A nanobody against a Bacteroidota cytochrome c domain

A tyrosine on a helix, with a second tyrosine beside it and loops on either side, marks the site on this target, a cytochrome c domain-containing protein from Bacteroidota. The binder is a nanobody of 117 residues. Nothing here is measured experimentally; structures and binding effects alike are computational predictions.

The target sequence: MKIRISIVILGFIMMSSCDYHVIQQEVLPPIEQDVSFSTDVVPIFSAQECTNCHDGTNPATSLNLLPEAAYNSIIGSGYADTTDAAGSVIYYYPLPTGTHFKRYTSQQAQFVFTWIEQGALDN

The starting nanobody: QVQLVESGGGLVQSGDSLRLSCTASGRVDDLLVMGWYRQAPGKRRELVADIFSNGITVYADSVKGRFTISRDNTKDTVYLQMNSLKPEDTAVYYCNARDRYSFLQYWGKGTQVTVSS

Predicted structure:
Amino acid sequence: MKIRISIVILGFIMMSSCDYHVIQQEVLPPIEQDVSFSTDVVPIFSAQECTNCHDGTNPATSLNLLPEAAYNSIIGSGYADTTDAAGSVIYYYPLPTGTHFKRYTSQQAQFVFTWIEQGALDN
Amino acid sequence: QVQLVESGGGLVQSGDSLRLSCTASGRVDDLLVMGWYRQAPGKRRELVADIFSNGITVYADSVKGRFTISRDNTKDTVYLQMNSLKPEDTAVYYCNARDRYSFLQYWGKGTQVTVSS
């Protein structure tokens, strides 16, 4: 009885894991160091041309990602949620698999995610 | 594992309104973003509007002020109210949903909206 139940449960669990989680898991190693907003995150916005539209002059958006404005704009918009880094707009919307015009590389997205998880500090 | 079913498309005249709806079924608990995209013949699929589960919305510039996205999380349904329709709004409108924890997206089959001049 116990051996048969264990075999069935293990087989079912393994099939479920193989079908779903393995396909979409991360391909990049975790960032283990402290992420600086000013030196690690802010440069992403110019490098990916986010600041071409998010520069404080575009009436289509209130988000301003120029270095001097970016922190207050992200926080003031509610776009970095330290209780839900994965659901934060500043992380999720420009993901490489997303639909936004300008997107992060996978590594840049991981820096943004990690910055939010570490408290979205003005550091 | 998520199915999206659109409704509400049709043929209308310039200046008219339409309301699209899209109901999600299956494993819907982790759908962070639901939205509407459109594709006109010979063009790429483009964003119309997205809505996050917390209510934050994003609109394409071409539809701001005319279209309104809303979401009823108790029915797992997203709506697009389309007012002041123009011939350039003619397209197949697709419902989209994106999972919180993966890169998986789900697409509906689409509903045709045709705006005659």
């Amino acid at each position: 009885m116990k051996i048969r139940i264990s075999i069935v449960i293990l087989g079912f669990i393994m099939m479920s894991s193989c079908d779903y989680h393995v396909i979409q898991q991360e391909v990049l190693p975790p960032i283990e160091q402290d992420v600086s907003f000013s030196t690690d995150v802010v440069p992403i916005f110019s490098a990916q041309e986010c600041t071409n539209c998010h520069d404080g002059t575009n009436p289509a958006t209130s988000l301003n990602l120029l270095p001097e404005a970016a922190y207050n704009s992200i926080i003031g918009s509610g776009y970095a949620d330290t209780t839900d880094a994965a659901g934060s707009v500043i992380y999720y919307y420009p993901l490489p698999t997303g639909t936004h015009f300008k997107r992060y590389t996978s590594q840049q997205a991981q820096f943004v995610f990690t910055w939010i998880e570490q408290g979205a500090l003005d550091n | 594992q998520v199915q999206l079913v659109e409704s509400g498309g049709g043929l209308v005249q310039s200046g008219d309104s339409l309301r699209l709806s899209c109901t999600a079924s299956g494993r819907v608990d982790d759908l962070l973003v639901m939205g509407w995209y459109r594709q006109a013949p010979g063009k790429r699929r483009e964003l119309v509007a997205d809505i996050f589960s917390n209510g934050i919305t994003v609109y394409a510039d071409s539809v701001k002020g005319r279209f309104t996205i809303s979401r009823d999380n108790t029915k797992d349904t997203v709506y697009l109210q389309m007012n002041s329709l123009k011939p350039e709004d003619t397209a197949v409108y697709y419902c989209n949903a994106r999972d919180r924890y993966s890169f998986l997206q789900y697409w509906g089959k689409g509903t045709q909206v045709t705006v005659s001049s």

Numbering runs sequentially along each chain and follows no antibody scheme. At the start, the binder's L32, V33, F52, R98 and D99 surround target Y92, while its D50, F52 and V58 meet target Y93. Each trial mutates the working design, meaning the best so far, and is compared with it.

Trial 1 tries V58->L, D99->W and R100->E; binding to the target drops, per the model. Beforehand, V58 in CDR2 rests on target Y93, while in CDR3 the D99 backbone hydrogen-bonds to target Y92 and R100 forms a salt bridge with target D84. The variant cannot be placed reliably. Facing an aspartate with a glutamate is a plausible cause, though the larger side chains at 58 and 99 could also crowd the tyrosines.

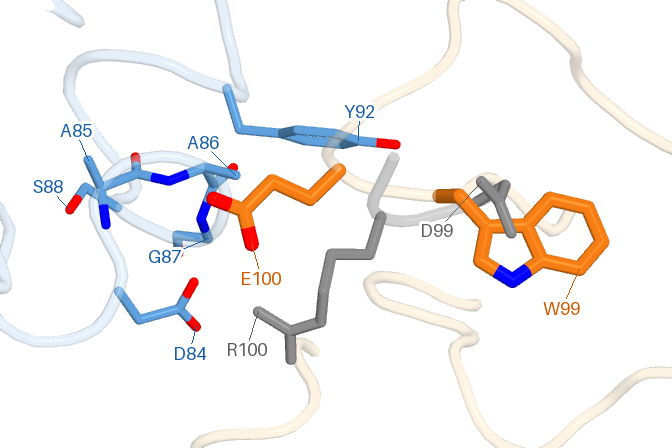
R100->E and D99->W are overlaid on the earlier pose near target D84, A86 and Y92, with old side chains gray, new ones orange and target residues blue. Only one of the repeated predictions is pictured each time, with dashes for its possible hydrogen bonds; the text counts only contacts that most of the models share.

In trial 2, with L32->R and I56->E, the binder is predicted to grip the target worse. L32 in CDR1 lies against target G87 and Y92, and I56 in CDR2 against target Y79 and V89. Both mutations put a charge where a hydrocarbon makes contact, and no dependable pose results. The cost of stripping water from those charges may explain the loss.

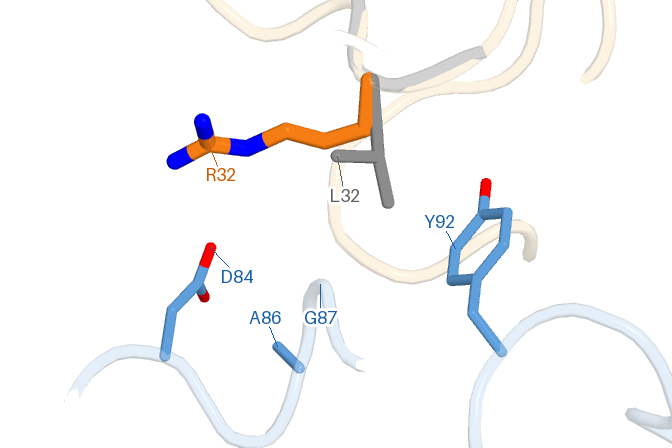
L32->R is shown on the earlier pose beside target D84, A86, G87 and Y92.

In trial 3, with D99->N and S102->G, the variant's engagement with the target is expected to fade. D99 bonds to target Y92 through its backbone, which asparagine retains, and S102 only grazes that tyrosine. These contacts do not explain why the variant lacks a clear pose. Glycine may loosen CDR3, or the aspartate may help shape it.

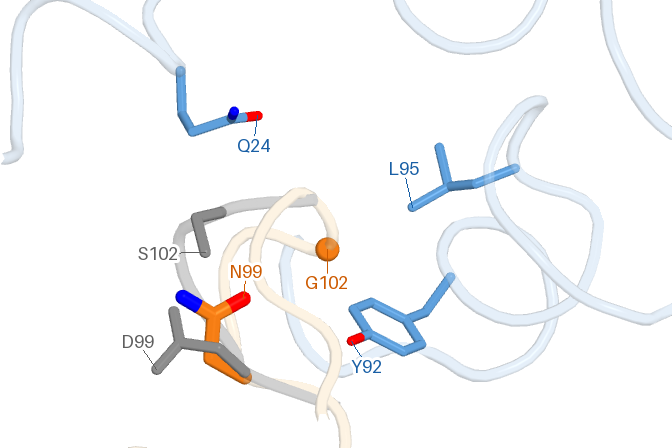
S102->G and D99->N are laid onto the earlier pose near target Q24, Y92 and L95.

In trial 4, the computed verdict on F52->L and F103->Y is reduced binding. F52 in CDR2 spans target V89, Y92 and Y93, and F103 in CDR3 leans on target L95 and T97. The new contacts are uncertain. Leucine offers the tyrosines no flat ring, and the added hydroxyl at 103 needs room and a partner, so either change could be responsible.

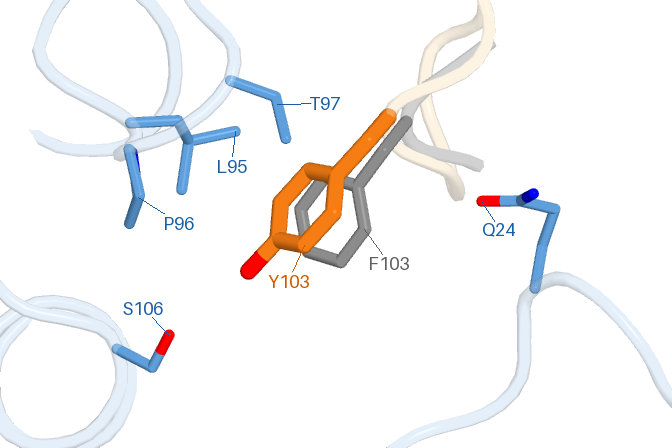
F103->Y appears on the earlier pose with target Q24, L95, P96 and T97.

Trial 5 assesses F52->Q, F103->M and L104->Y; the predicted effect is detrimental. The same two phenylalanines give way to flexible side chains, while L104 has no lasting target contact to lose. Again the binder finds no convincing placement. A polar amide seems a poor substitute for a ring against the target helix, although this trial does not isolate it.

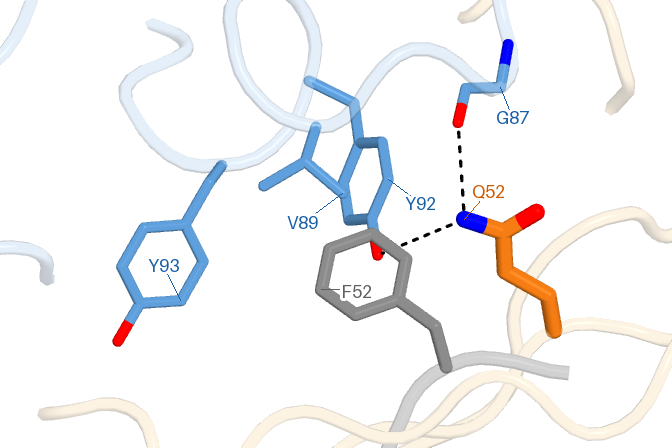
F52->Q is shown with target G87, V89, Y92 and Y93.

Trial 6 tries D30->N, N54->S and R98->A; modelled binding holds steady. Positions 30 in CDR1 and 54 in CDR2 make no consistent contact before or after, and alanine at 98 still touches target Y92, so the long arginine appears dispensable. The pose moves, however. Binder L32 gains target A86, framework L47 gains target Y93, and F52 trades target V89 for G87, while I56 leaves target Y79 and V89. Gains and losses may cancel, and the starting sequence remains the working design.

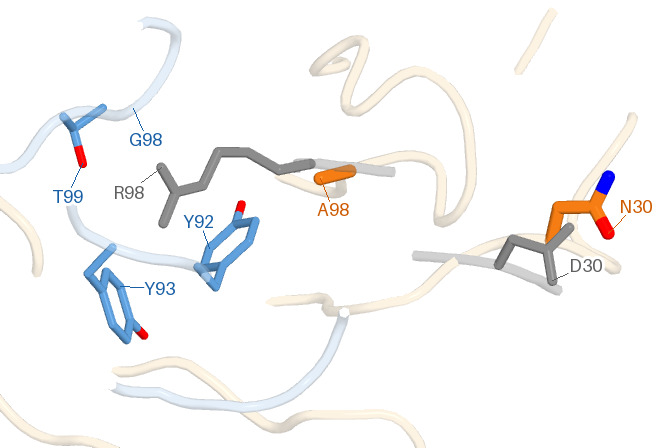
R98->A and D30->N are shown with target Y92, Y93, G98 and T99.

In trial 7, with R98->K and Q105->H, the binder's predicted grip weakens. R98 lies on target Y92, and Q105, also in CDR3, hydrogen-bonds to the backbone of target T97. The variant gives no trustworthy pose. Since alanine is tolerated at 98, losing arginine is an unlikely explanation by itself. Histidine may miss the bond that glutamine makes, or lysine may sit poorly beside the tyrosine.

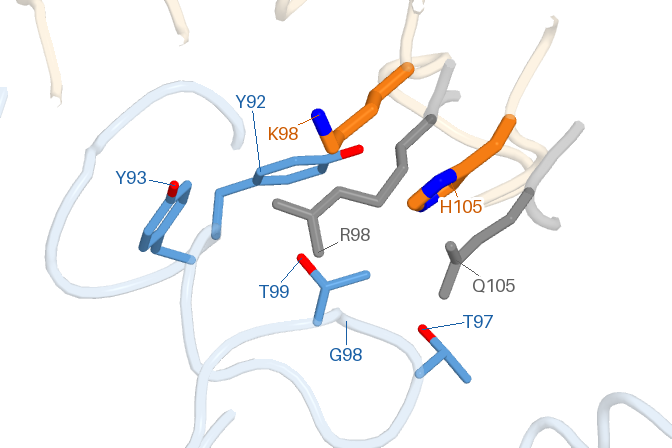
R98->K and Q105->H appear near target Y92, Y93, T97 and T99.

In trial 8, with N54->S, R98->A and L104->Q, engagement is predicted to intensify. A98 keeps the contact with target Y92, and the pose moves as in trial 6, with the same gains at target A86, G87 and Y93 and the same losses at target Y79 and V89. The two variants differ only at binder positions 30 and 104, which points to Q104, or possibly to retaining D30. Neither engages the target steadily, so contacts leave the advantage unexplained. All three mutations enter the working design.

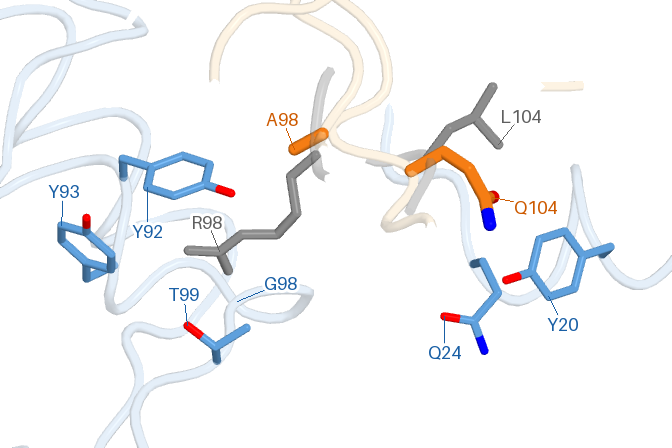
R98->A and L104->Q are shown with target Y20, Q24, Y92 and Y93.

In trial 9, the modelled verdict on S53->K and R100->K is sharply reduced binding. S53 in CDR2 just brushes target D84, the salt-bridge partner of R100. Extra positive charge might seem to suit an aspartate, yet the variant has no settled pose. Lysine lacks arginine's reach and its flat, forked hydrogen-bonding group, and a second lysine at 53 could crowd the same spot.

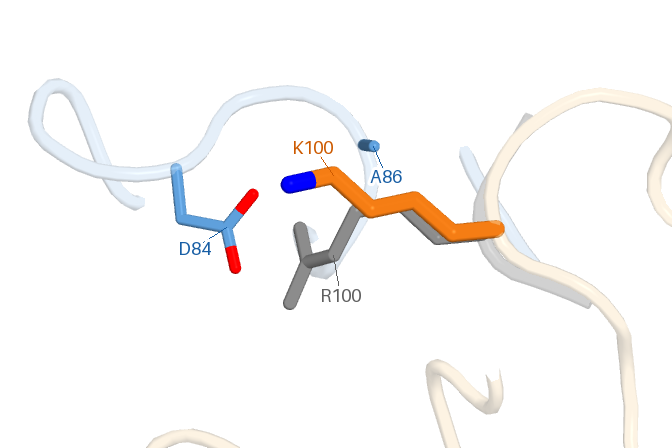
R100->K is overlaid on the earlier pose next to target D84 and A86.

Trial 10 assesses I56->F, S102->T and F103->T; the predicted effect is beneficial. I56 by now only skims target D81, whereas phenylalanine reaches target Y79 and V89, recovering contacts lost when the pose moved. F103 has come to lie against target A86, Y91, Y92 and L95. Threonine keeps only L95 of these, but hydrogen-bonds to target T97 through both backbone and side chain. Position 102 stays clear of the target. Better reach at 56 and a polar match at 103 may both contribute, and all three mutations are carried forward.

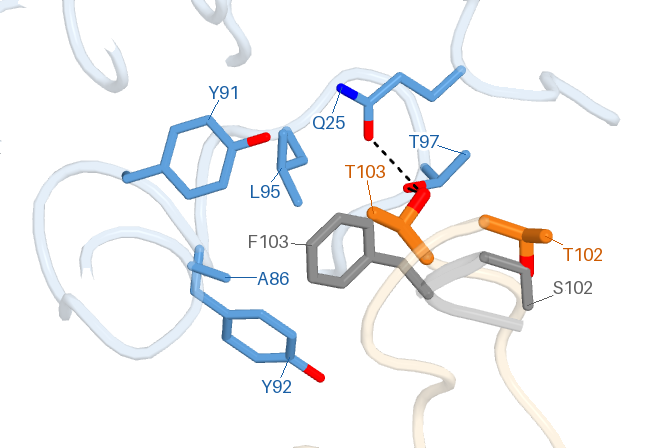
F103->T and S102->T appear with target Q25, Y91, Y92, L95 and T97.

Trial 11 tries S54->N, F56->R and T103->L; binding drops steeply, per the model. The change at 54 restores an original residue with no stable contact, so suspicion falls on the others. Arginine brings charge to target Y79 and V89, and leucine cannot make threonine's side-chain bond to target T97. No reliable pose is available to separate these effects.

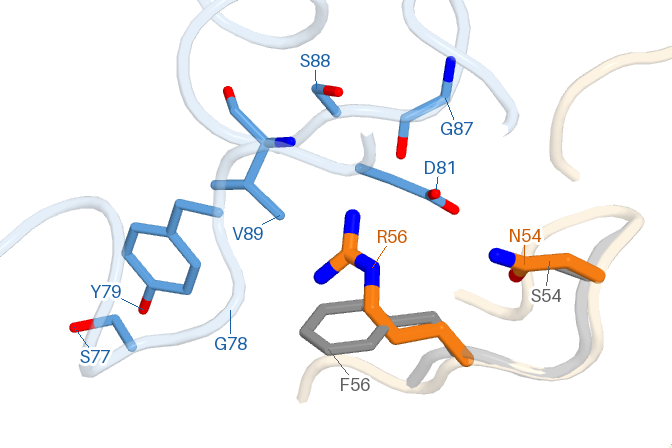
F56->R and S54->N are laid onto the earlier pose near target Y79, D81 and V89.

In trial 12, with D50->Y, F52->Y and F56->L, the binder is expected to grip far worse. These CDR2 residues line the target helix: D50 hydrogen-bonds to target Y93, F52 covers target G87, V89, Y92 and Y93, and F56 meets target Y79 and V89. The variant's placement is unresolved. The new tyrosines may overfill a close-fitting surface, while leucine gives up reach at 56.

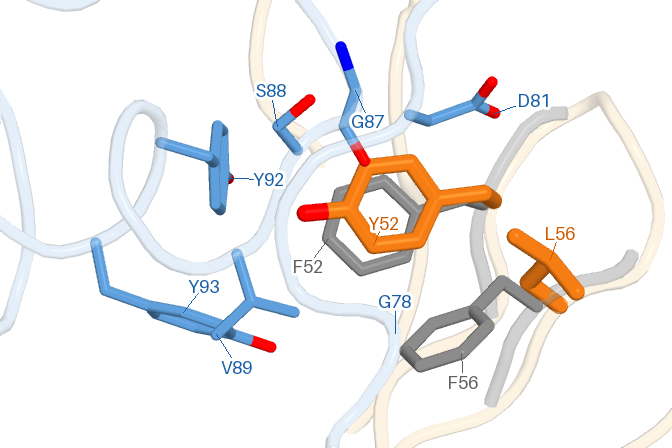
F56->L and F52->Y are shown on the earlier pose with target G87, V89, Y92 and Y93.

In trial 13, with L32->I and F56->K, computed engagement fades markedly. L32 fits against target A86, G87 and Y92, and isoleucine, which branches closer to the backbone, may not fill that space in the same way. Lysine replaces the ring on target Y79 and V89 with a charge. No firm pose emerges, as in the variants with glutamate or arginine at 56, though each carries other mutations too.

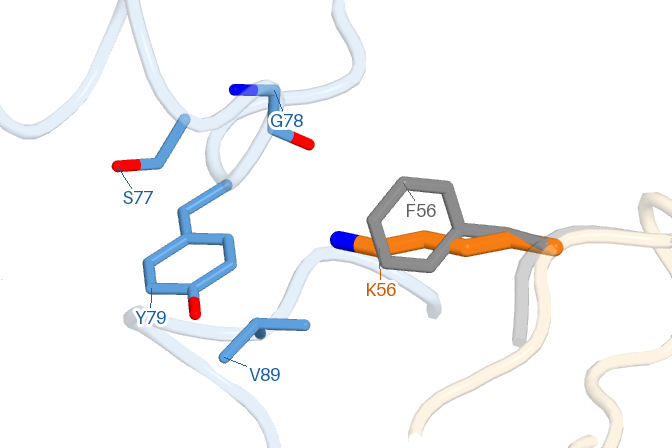
F56->K is overlaid on the earlier pose beside target S77, G78, Y79 and V89.

In trial 14, the predicted verdict on D50->I, V58->K and T103->Q is greatly reduced binding. Isoleucine cannot supply the hydrogen bond from D50 to target Y93, and lysine puts a charge where V58 touches that ring. Glutamine is polar but may be too long to copy threonine's bonding to target T97. With the new contacts undetermined, any of these could account for the loss.

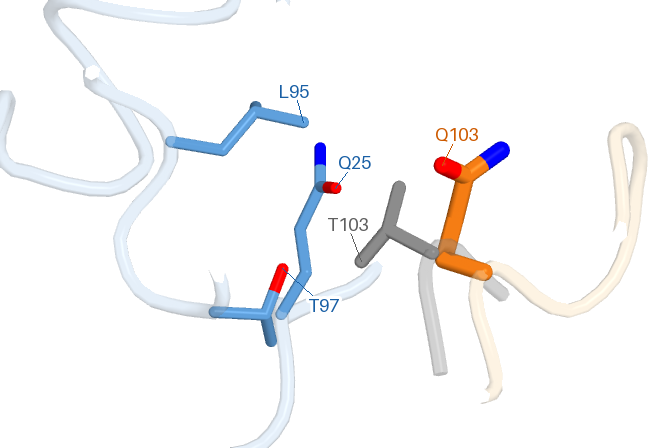
T103->Q appears on the earlier pose with target Q25, L95 and T97.

Trial 15 assesses D30->N and T57->L; the computed effect is beneficial. Neither position, in CDR1 and CDR2 respectively, holds a target contact before or after, but framework R44 now lies against target F101. The benefit seems indirect, and its cause is unclear. D30->N also appears in the neutral trial 6, but in a different background, so T57->L cannot take sole credit. Both join the working design.

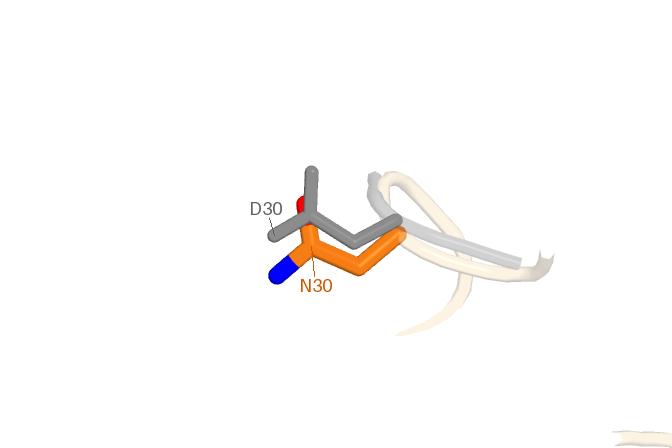
D30->N is shown with no target residue close enough to be drawn.

Trial 16 tries F52->L and T103->V; predicted binding falls a long way. F52 sits on target G87, Y92 and Y93, while T103 touches target L95 and now hydrogen-bonds to target Q25 as well as T97. Valine has threonine's shape without its hydroxyl, and leucine is nonpolar without being aromatic. The variant cannot be positioned with confidence, which suggests that the hydroxyl, the ring or both matter.

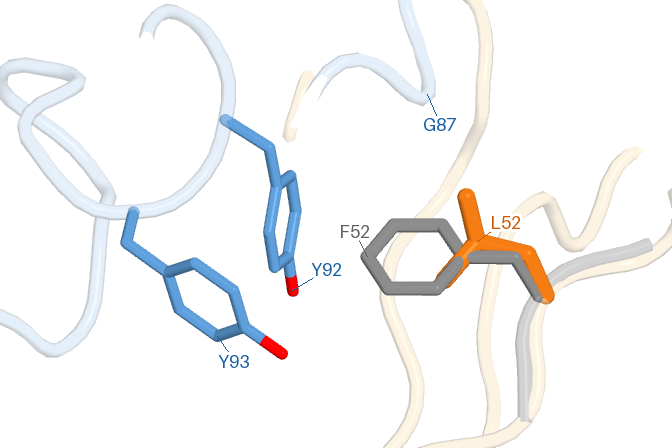
F52->L is laid onto the earlier pose against target G87, Y92 and Y93.

The best design overall comes from trial 15 and carries D30->N, N54->S, I56->F, T57->L, R98->A, S102->T, F103->T and L104->Q. It is predicted to bind far better than the start, with moderate confidence in the modelled interface.

The final nanobody: QVQLVESGGGLVQSGDSLRLSCTASGRVDNLLVMGWYRQAPGKRRELVADIFSSGFLVYADSVKGRFTISRDNTKDTVYLQMNSLKPEDTAVYYCNAADRYTTQQYWGKGTQVTVSS

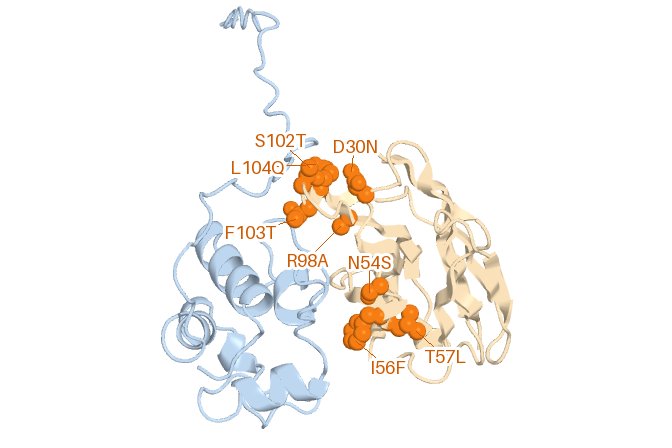
The whole final complex is shown with the target pale blue, the binder pale orange and the side chains that differ from the start as orange spheres.

The predictions favor a binder that encloses target Y92 and Y93 in mostly nonpolar side chains: phenylalanine at 52, supported by L32, V33 and L47, with alanine sufficient at 98. Hydrogen bonds from D50 to target Y93 and from Q105 to target Y92 complete this center. Around it, they favor phenylalanine at 56 to reach target V89, arginine at 100 for target D84, and a small hydroxyl-bearing threonine at 103 for target Q25 and T97. The framework also takes part, with Y37 and W107 on target T99 and R44 on target F101, though no trial mutates these.

The predictions disfavor charge at binder positions 32, 56 and 58, replacing D50, F52 or R100, and exchanging T103 for a nonpolar or longer side chain. Every trial combines mutations, so these preferences are inferences, best supported at 52, 56 and 103, where several variants agree.